The starting design is a 123-residue nanobody (VHH) modelled with all three CDRs and one framework face against its target, a eukaryotic alpha-D-phosphohexomutase C-terminal domain-containing protein.

Target sequence: MGWSVQKWNELYKDLPSRQVKVEVPDRTAVVTTSEETEALKPLGIQDAISAEIKKYQRGRAFIRPSGTEDVVRVYAEASTQEDADSLGDSVAQLVKSFLGSC

Starting design: QVQLVESGGGLVQAGGSLRLSCAASESLSRINEMGWFRQAPGPEREFVATINLKSGYTYYRNSVKGRFTISRDNAKNTVYLQMNNMKPEDTAVYYCAATKVDEDDPYDVTIYWGQGTQVTVSS

Predicted structure:
Amino acid sequence: MGWSVQKWNELYKDLPSRQVKVEVPDRTAVVTTSEETEALKPLGIQDAISAEIKKYQRGRAFIRPSGTEDVVRVYAEASTQEDADSLGDSVAQLVKSFLGSC
Amino acid sequence: QVQLVESGGGLVQAGGSLRLSCAASESLSRINEMGWFRQAPGPEREFVATINLKSGYTYYRNSVKGRFTISRDNAKNTVYLQMNNMKPEDTAVYYCAATKVDEDDPYDVTIYWGQGTQVTVSS
């Protein structure tokens, strides 16, 4: 009985996820820890992100600045694709609110 | 090393007002951001308000918008939180925080915290 690589990948699939790219005036306004899992700047944004995460089962989210563009990238995951999308979009709105948008 | 000293906490009746102060040990021109956090009985600290001291941009937690105002007085190296129309759920220890960014590396950030001041809103 042989299973395809695709079938094995489906059995061990990661949680549904959402990625959002947010244009910002200055990406250096975002500073993260060395593991890039928490934001140190802008002050207060990580606490606001954590509050959004708690609305969702198995929610995770983090932000990171682009290395080359004035863009902040948002990653979110949750138990369903609908929840991952909602979490990702909410965190993207927090980024716009804290940093302003272009 | 920045030292932050909070004052102005206390007991207030619901609907009342308090003003918190956070005095920094150095000029606000050397500080990137300042803000307020609070910790109610329960597991988690929550963000309240921040001001970017370079741009003047302010941001508020939704539940305090329209009731709380963050401001600064550069001559006194002090940031204020004016809290109006206070509610019992505003009861918490309020902490001042500040960020400094290294002059030569904008990704080298240090966060400084005050010791906290108790705010209690009675019904």

Numbering is sequential along each chain and follows no antibody scheme. Target L43 sits at the centre, surrounded by binder E33, F37, T50, A97 and T99. CDR2 lies against target S97 and F98, while CDR3 covers target T28, V31, L40 and K41. Framework E44 and R45 form salt bridges with target K54 and D47, respectively.

All structures and binding changes here are computed predictions, unconfirmed by measurement. Every substitution is in the binder, and each mutant is built from and compared with the template, the best design so far.

A97F enlarges a CDR3 alanine that rests against target L43. With the template as the baseline, it sharply lowers predicted affinity. No reliable binding pose emerges, probably because there is too little room beside the leucine for an aromatic ring.

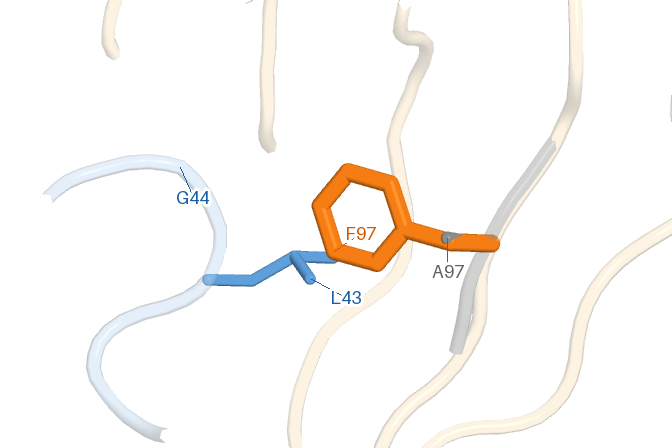
A97F overlaid on the template's pose, with the old side chain in gray, the new one in orange, and target L43 and G44 in blue. Only one of the repeated predictions is pictured each time, with dashes for its possible hydrogen bonds; a bond that most other predictions lack is treated as absent in the text.

Y57M replaces a CDR2 tyrosine that touches target S97 and F98 and hydrogen-bonds to the S97 backbone. After this substitution, predicted affinity is higher, and the mutant becomes the template. The methionine reaches target L99 and G100 instead, where a flexible, nonpolar chain may fit better than a ring. Binder F47 gains packing and a backbone hydrogen bond with target D47, and binder Y59 meets target L94. Binder R45 loses its salt bridge, and binder F37 leaves target G44.

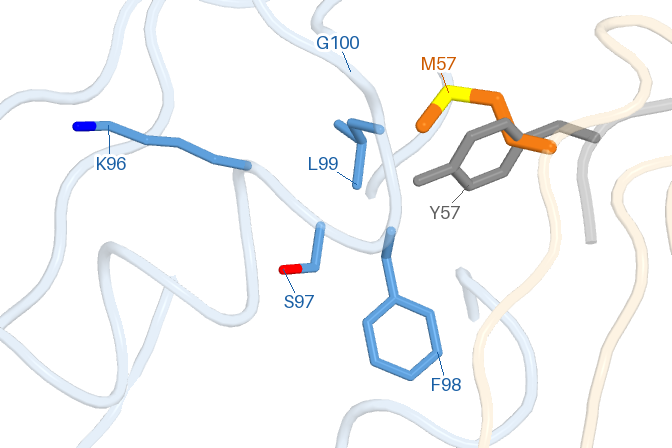
Y57M beside target K96, S97, F98, L99 and G100.

E33T shortens the CDR1 glutamate that lies along target K41, P42 and L43 and hydrogen-bonds to the L43 backbone. The predicted binding outlook is strongly negative. The mutant cannot be placed with confidence, and threonine is probably too short to reach that backbone.

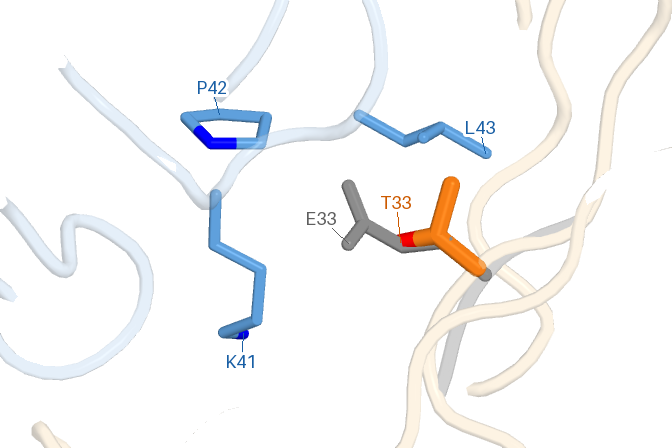
E33T overlaid on the template's pose, with target K41, P42 and L43.

Y107F removes the hydroxyl from a CDR3 tyrosine that, in this template, only grazes target V31. In silico, it should raise affinity, and it is carried forward. The phenylalanine settles against target T28 and P65, perhaps because the ring can now lie there without burying a polar group.

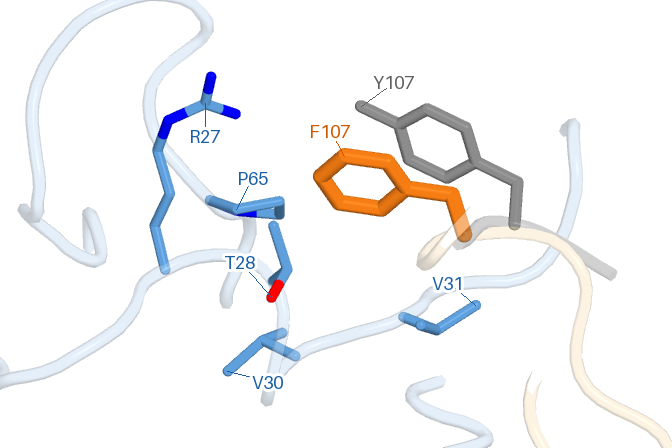
Y107F with target R27, T28, V30, V31 and P65.

Y59M replaces the CDR2 tyrosine that contacts target L94, S97 and F98. Predicted affinity is greatly diminished versus the template, and no convincing complex forms. A flexible, unbranched chain may support this edge of the target helix poorly, although methionine suits nearby binder position 57.

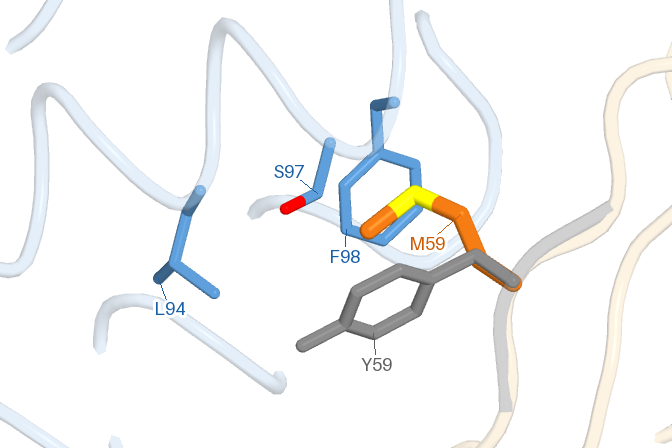
Y59M overlaid on the template's pose, with target L94, S97 and F98.

V101L lengthens a CDR3 valine that leans on target K41. Relative to the template, it lowers predicted affinity. The leucine finds no lasting contact, and binder F107 loses target P65. The compact valine probably fits the lysine better and may help position the rest of the loop.

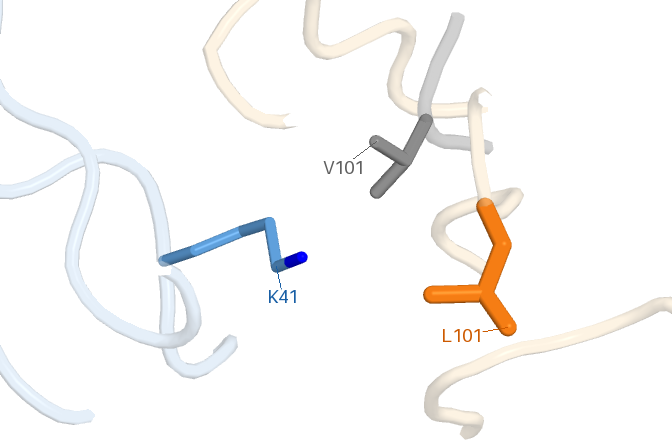
V101L with target K41.

T50L changes a CDR2 threonine that now lies against target F98. With this substitution, expected affinity is much lower, and the pose becomes uncertain. Leucine's forked end may crowd the space between target L43 and F98, at least with tyrosine at binder position 59.

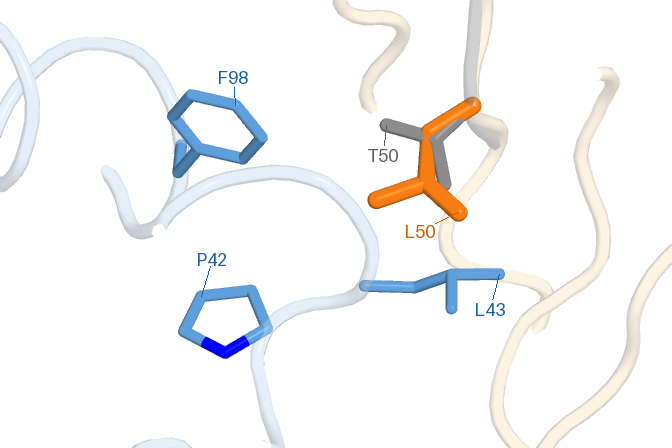
T50L overlaid on the template's pose, with target P42, L43 and F98.

T50M/Y59V changes both that threonine, on target F98, and the tyrosine touching target L94, S97 and F98. The computed binding outlook is positive, and the pair enters the template. M50 keeps the F98 contact, V59 keeps S97 and F98, and binder M57 now reaches F98 too. At target D47, binder R45 regains its salt bridge and F37 gains a contact, while binder F47 lets go. Binder N32 loses its hydrogen bond to target K41. The smaller valine may make room for methionine, but neither substitution can be credited alone.

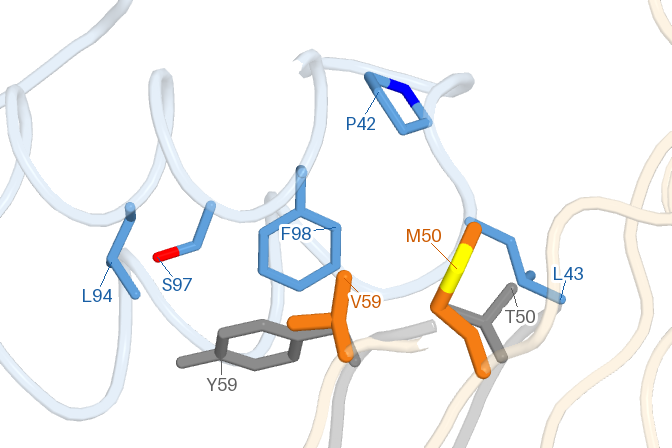
T50M/Y59V with target P42, L43, L94, S97 and F98.

E33Y/V59I replaces the glutamate that grips target K41 to L43 and enlarges the valine on target S97 and F98. This set is predicted to underperform the template by a wide margin. It yields no dependable pose. Losing the glutamate's hydrogen bond is a plausible cause, though the added bulk at either position could contribute.

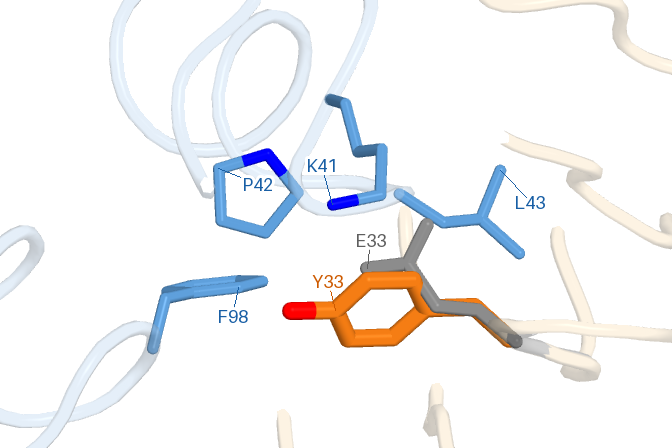
E33Y overlaid on the template's pose, with target K41, P42, L43 and F98.

A97V/T99L enlarges two CDR3 residues that both touch target L43. By computation, the pair should lower affinity severely. The binder has no well-defined placement, which suggests overpacking around that leucine but does not show which substitution is responsible.

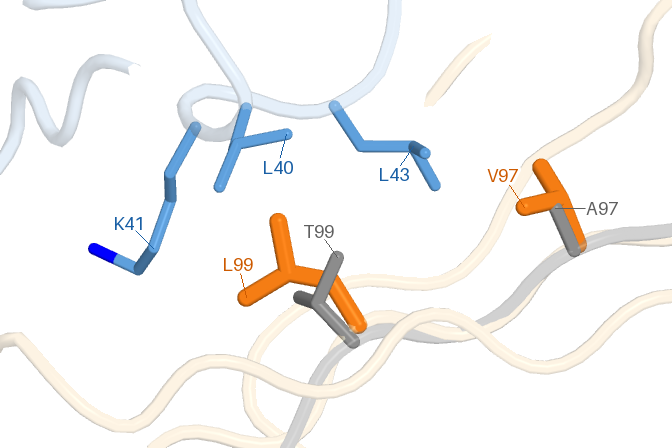
A97V/T99L overlaid on the template's pose, with target L40, K41 and L43.

M50T/T99L restores threonine in place of the methionine on target F98 and puts leucine in place of the CDR3 threonine on target L43. Predicted affinity improves over the template, and this mutant takes its place. T50 touches target L43, and the new leucine spans target K41 and L43. Binder F47 gains target A48, and binder P106 and F107 pick up target T28, while binder E33 loses target K41 and binder V59 loses target S97. Fuller nonpolar cover of L43 is the likely benefit, though the two substitutions are not separated. Since leucine can fit here, A97V becomes the stronger suspect in the previous mutant.

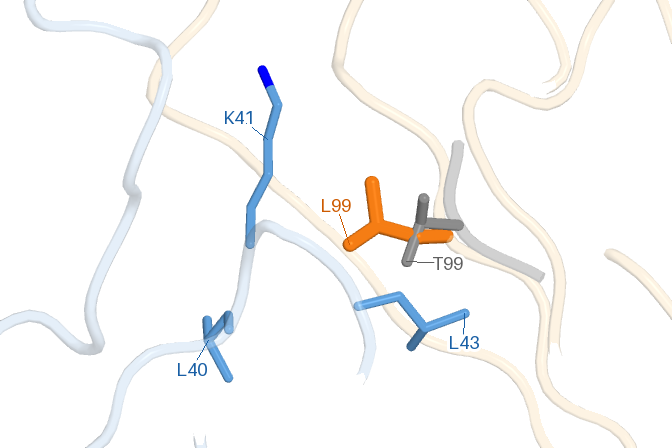
T99L with target L40, K41 and L43.

P106G/F107N replaces the two CDR3 residues resting on target T28. Against the template, it greatly lowers modelled affinity. Neither new residue holds a contact, the binder shifts, and binder E44 no longer packs against target K54. The pair probably costs both loop rigidity and nonpolar surface.

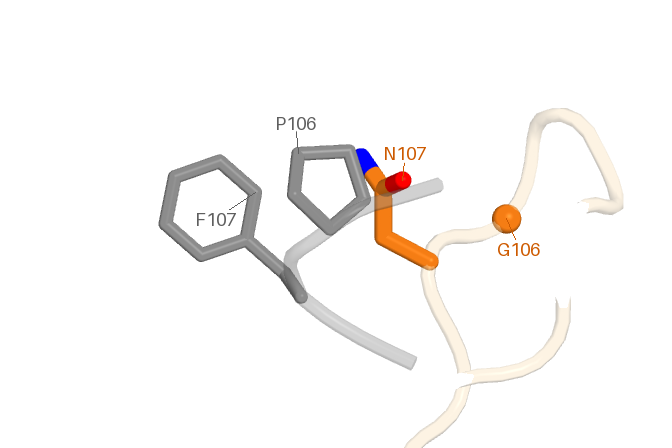
P106G/F107N with the template overlaid on the mutant's pose and no target residue near enough to draw.

L99G removes the CDR3 side chain that spans target K41 and L43. Afterward, predicted affinity is far lower, and no trustworthy pose remains. Threonine and leucine both cover L43 from this position, whereas glycine presumably leaves a gap and loosens the backbone.

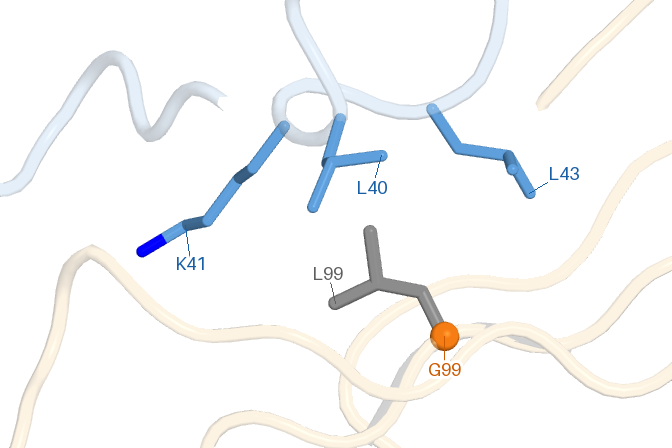
L99G overlaid on the template's pose, with target L40, K41 and L43.

V59I adds one carbon to the CDR2 valine touching target F98. The modelled outlook for binding is strongly negative, with no credible complex. Size alone cannot explain this, since the larger tyrosine fits in earlier templates. Shape may matter, but the contacts leave the cause open.

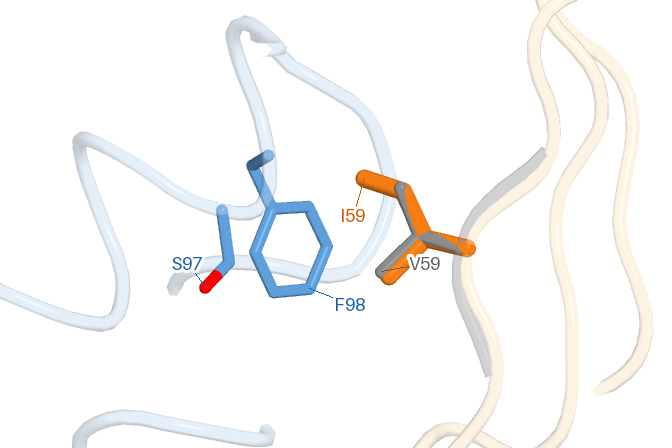
V59I overlaid on the template's pose, with target S97 and F98.

T50N puts an amide in place of the CDR2 threonine on target L43. The mutant roughly matches the template in predicted affinity and is not carried forward. Asparagine only brushes target L43 and F98, and binder F47 loses target A48. A polar residue of similar size seems to fill the space adequately.

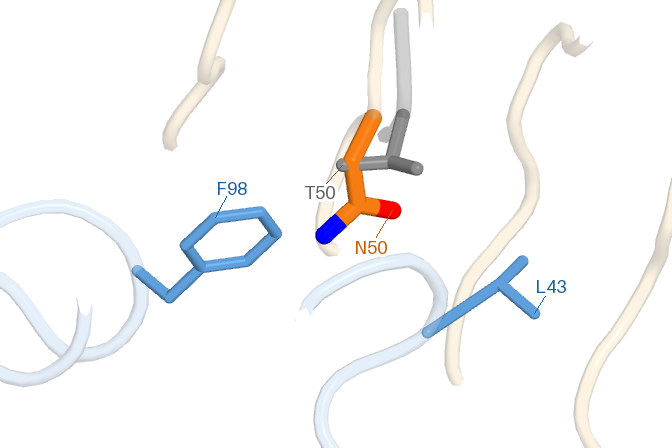
T50N with target L43 and F98.

E33K reverses the charge of the glutamate that touches target P42 and L43 and bonds to the L43 backbone. In silico, it should cut affinity steeply. No clear pose is found. Lysine cannot accept the hydrogen bond, and nearby target K41 may also repel it.

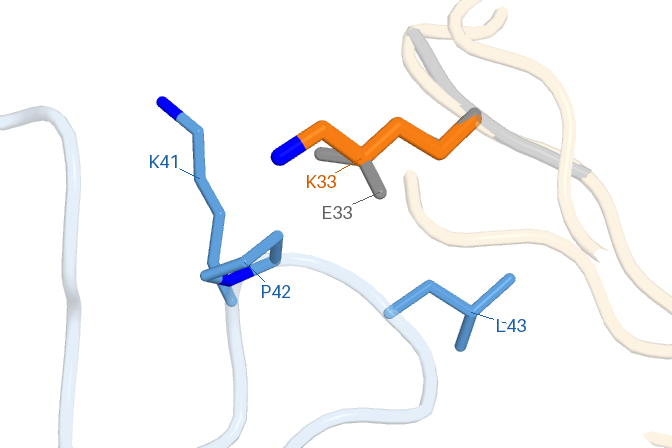
E33K overlaid on the template's pose, with target K41, P42 and L43.

E33L swaps the same glutamate, on target P42 and L43, for a nonpolar residue of similar bulk. Expected affinity falls far below the template's, and the binding mode is again unresolved. Together with the other substitutions here, this suggests that packing cannot replace the hydrogen bond.

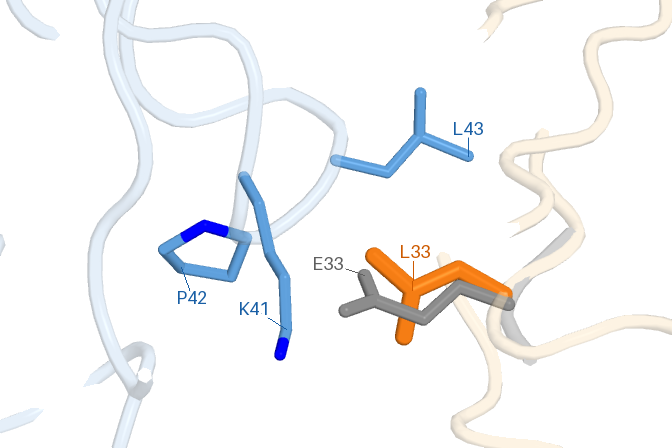
E33L overlaid on the template's pose, with target K41, P42 and L43.

T50A trims the CDR2 threonine on target L43 to a methyl side chain. Compared with the template, it lowers predicted affinity by a large margin. Alanine hardly reaches L43. Binder V59 regains target S97, but binder F47 loses target A48, and binder P106 and F107 both leave target T28. Asparagine is tolerated with similarly faint contact, so the cause may be lost volume or polarity that supports the surrounding binder surface.

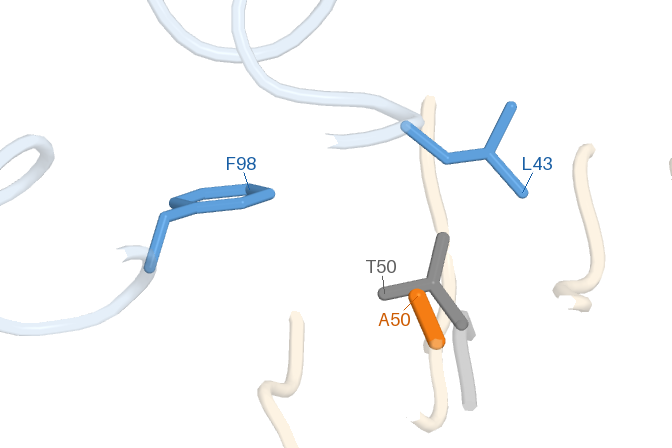
T50A with target L43 and F98.

The best design overall is Y57M/Y59V/T99L/Y107F, which has a confidently modelled interface and is predicted to bind far better than the starting design.

Final sequence: QVQLVESGGGLVQAGGSLRLSCAASESLSRINEMGWFRQAPGPEREFVATINLKSGMTVYRNSVKGRFTISRDNAKNTVYLQMNNMKPEDTAVYYCAALKVDEDDPFDVTIYWGQGTQVTVSS

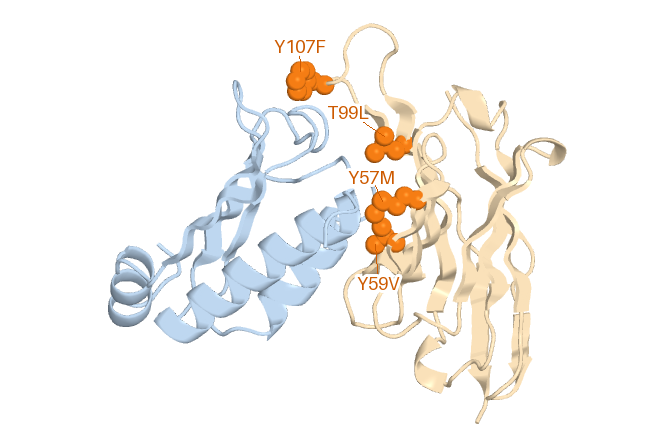
The whole final complex, with the target in pale blue, the binder in pale orange, and side chains that differ from the start as orange spheres.

The predictions favor a binder that encloses target L43 closely and hydrogen-bonds to its backbone. That means glutamate at binder position 33, a small alanine at 97 and leucine at 99, supported by F37 and I111. Binder position 50 suits threonine or asparagine, with methionine also accommodated alongside valine at 59.

Around target F98 to G100, they favor a flexible methionine at binder position 57, with valine at 59. Along CDR3, they favor a compact V101 on target K41, and a rigid P106 with a nonpolar, aromatic F107 on target T28. Framework F47 and the salt bridges from binder E44 and R45 complete the interface, although no mutant tests them.

The predictions argue against replacing binder E33, adding bulk at 97 or 101, removing the side chain at 99, or making 106 and 107 flexible and polar together. They also disfavor leucine or alanine at 50 and methionine or isoleucine at 59, where a nonpolar side chain appears to help only if its shape fits.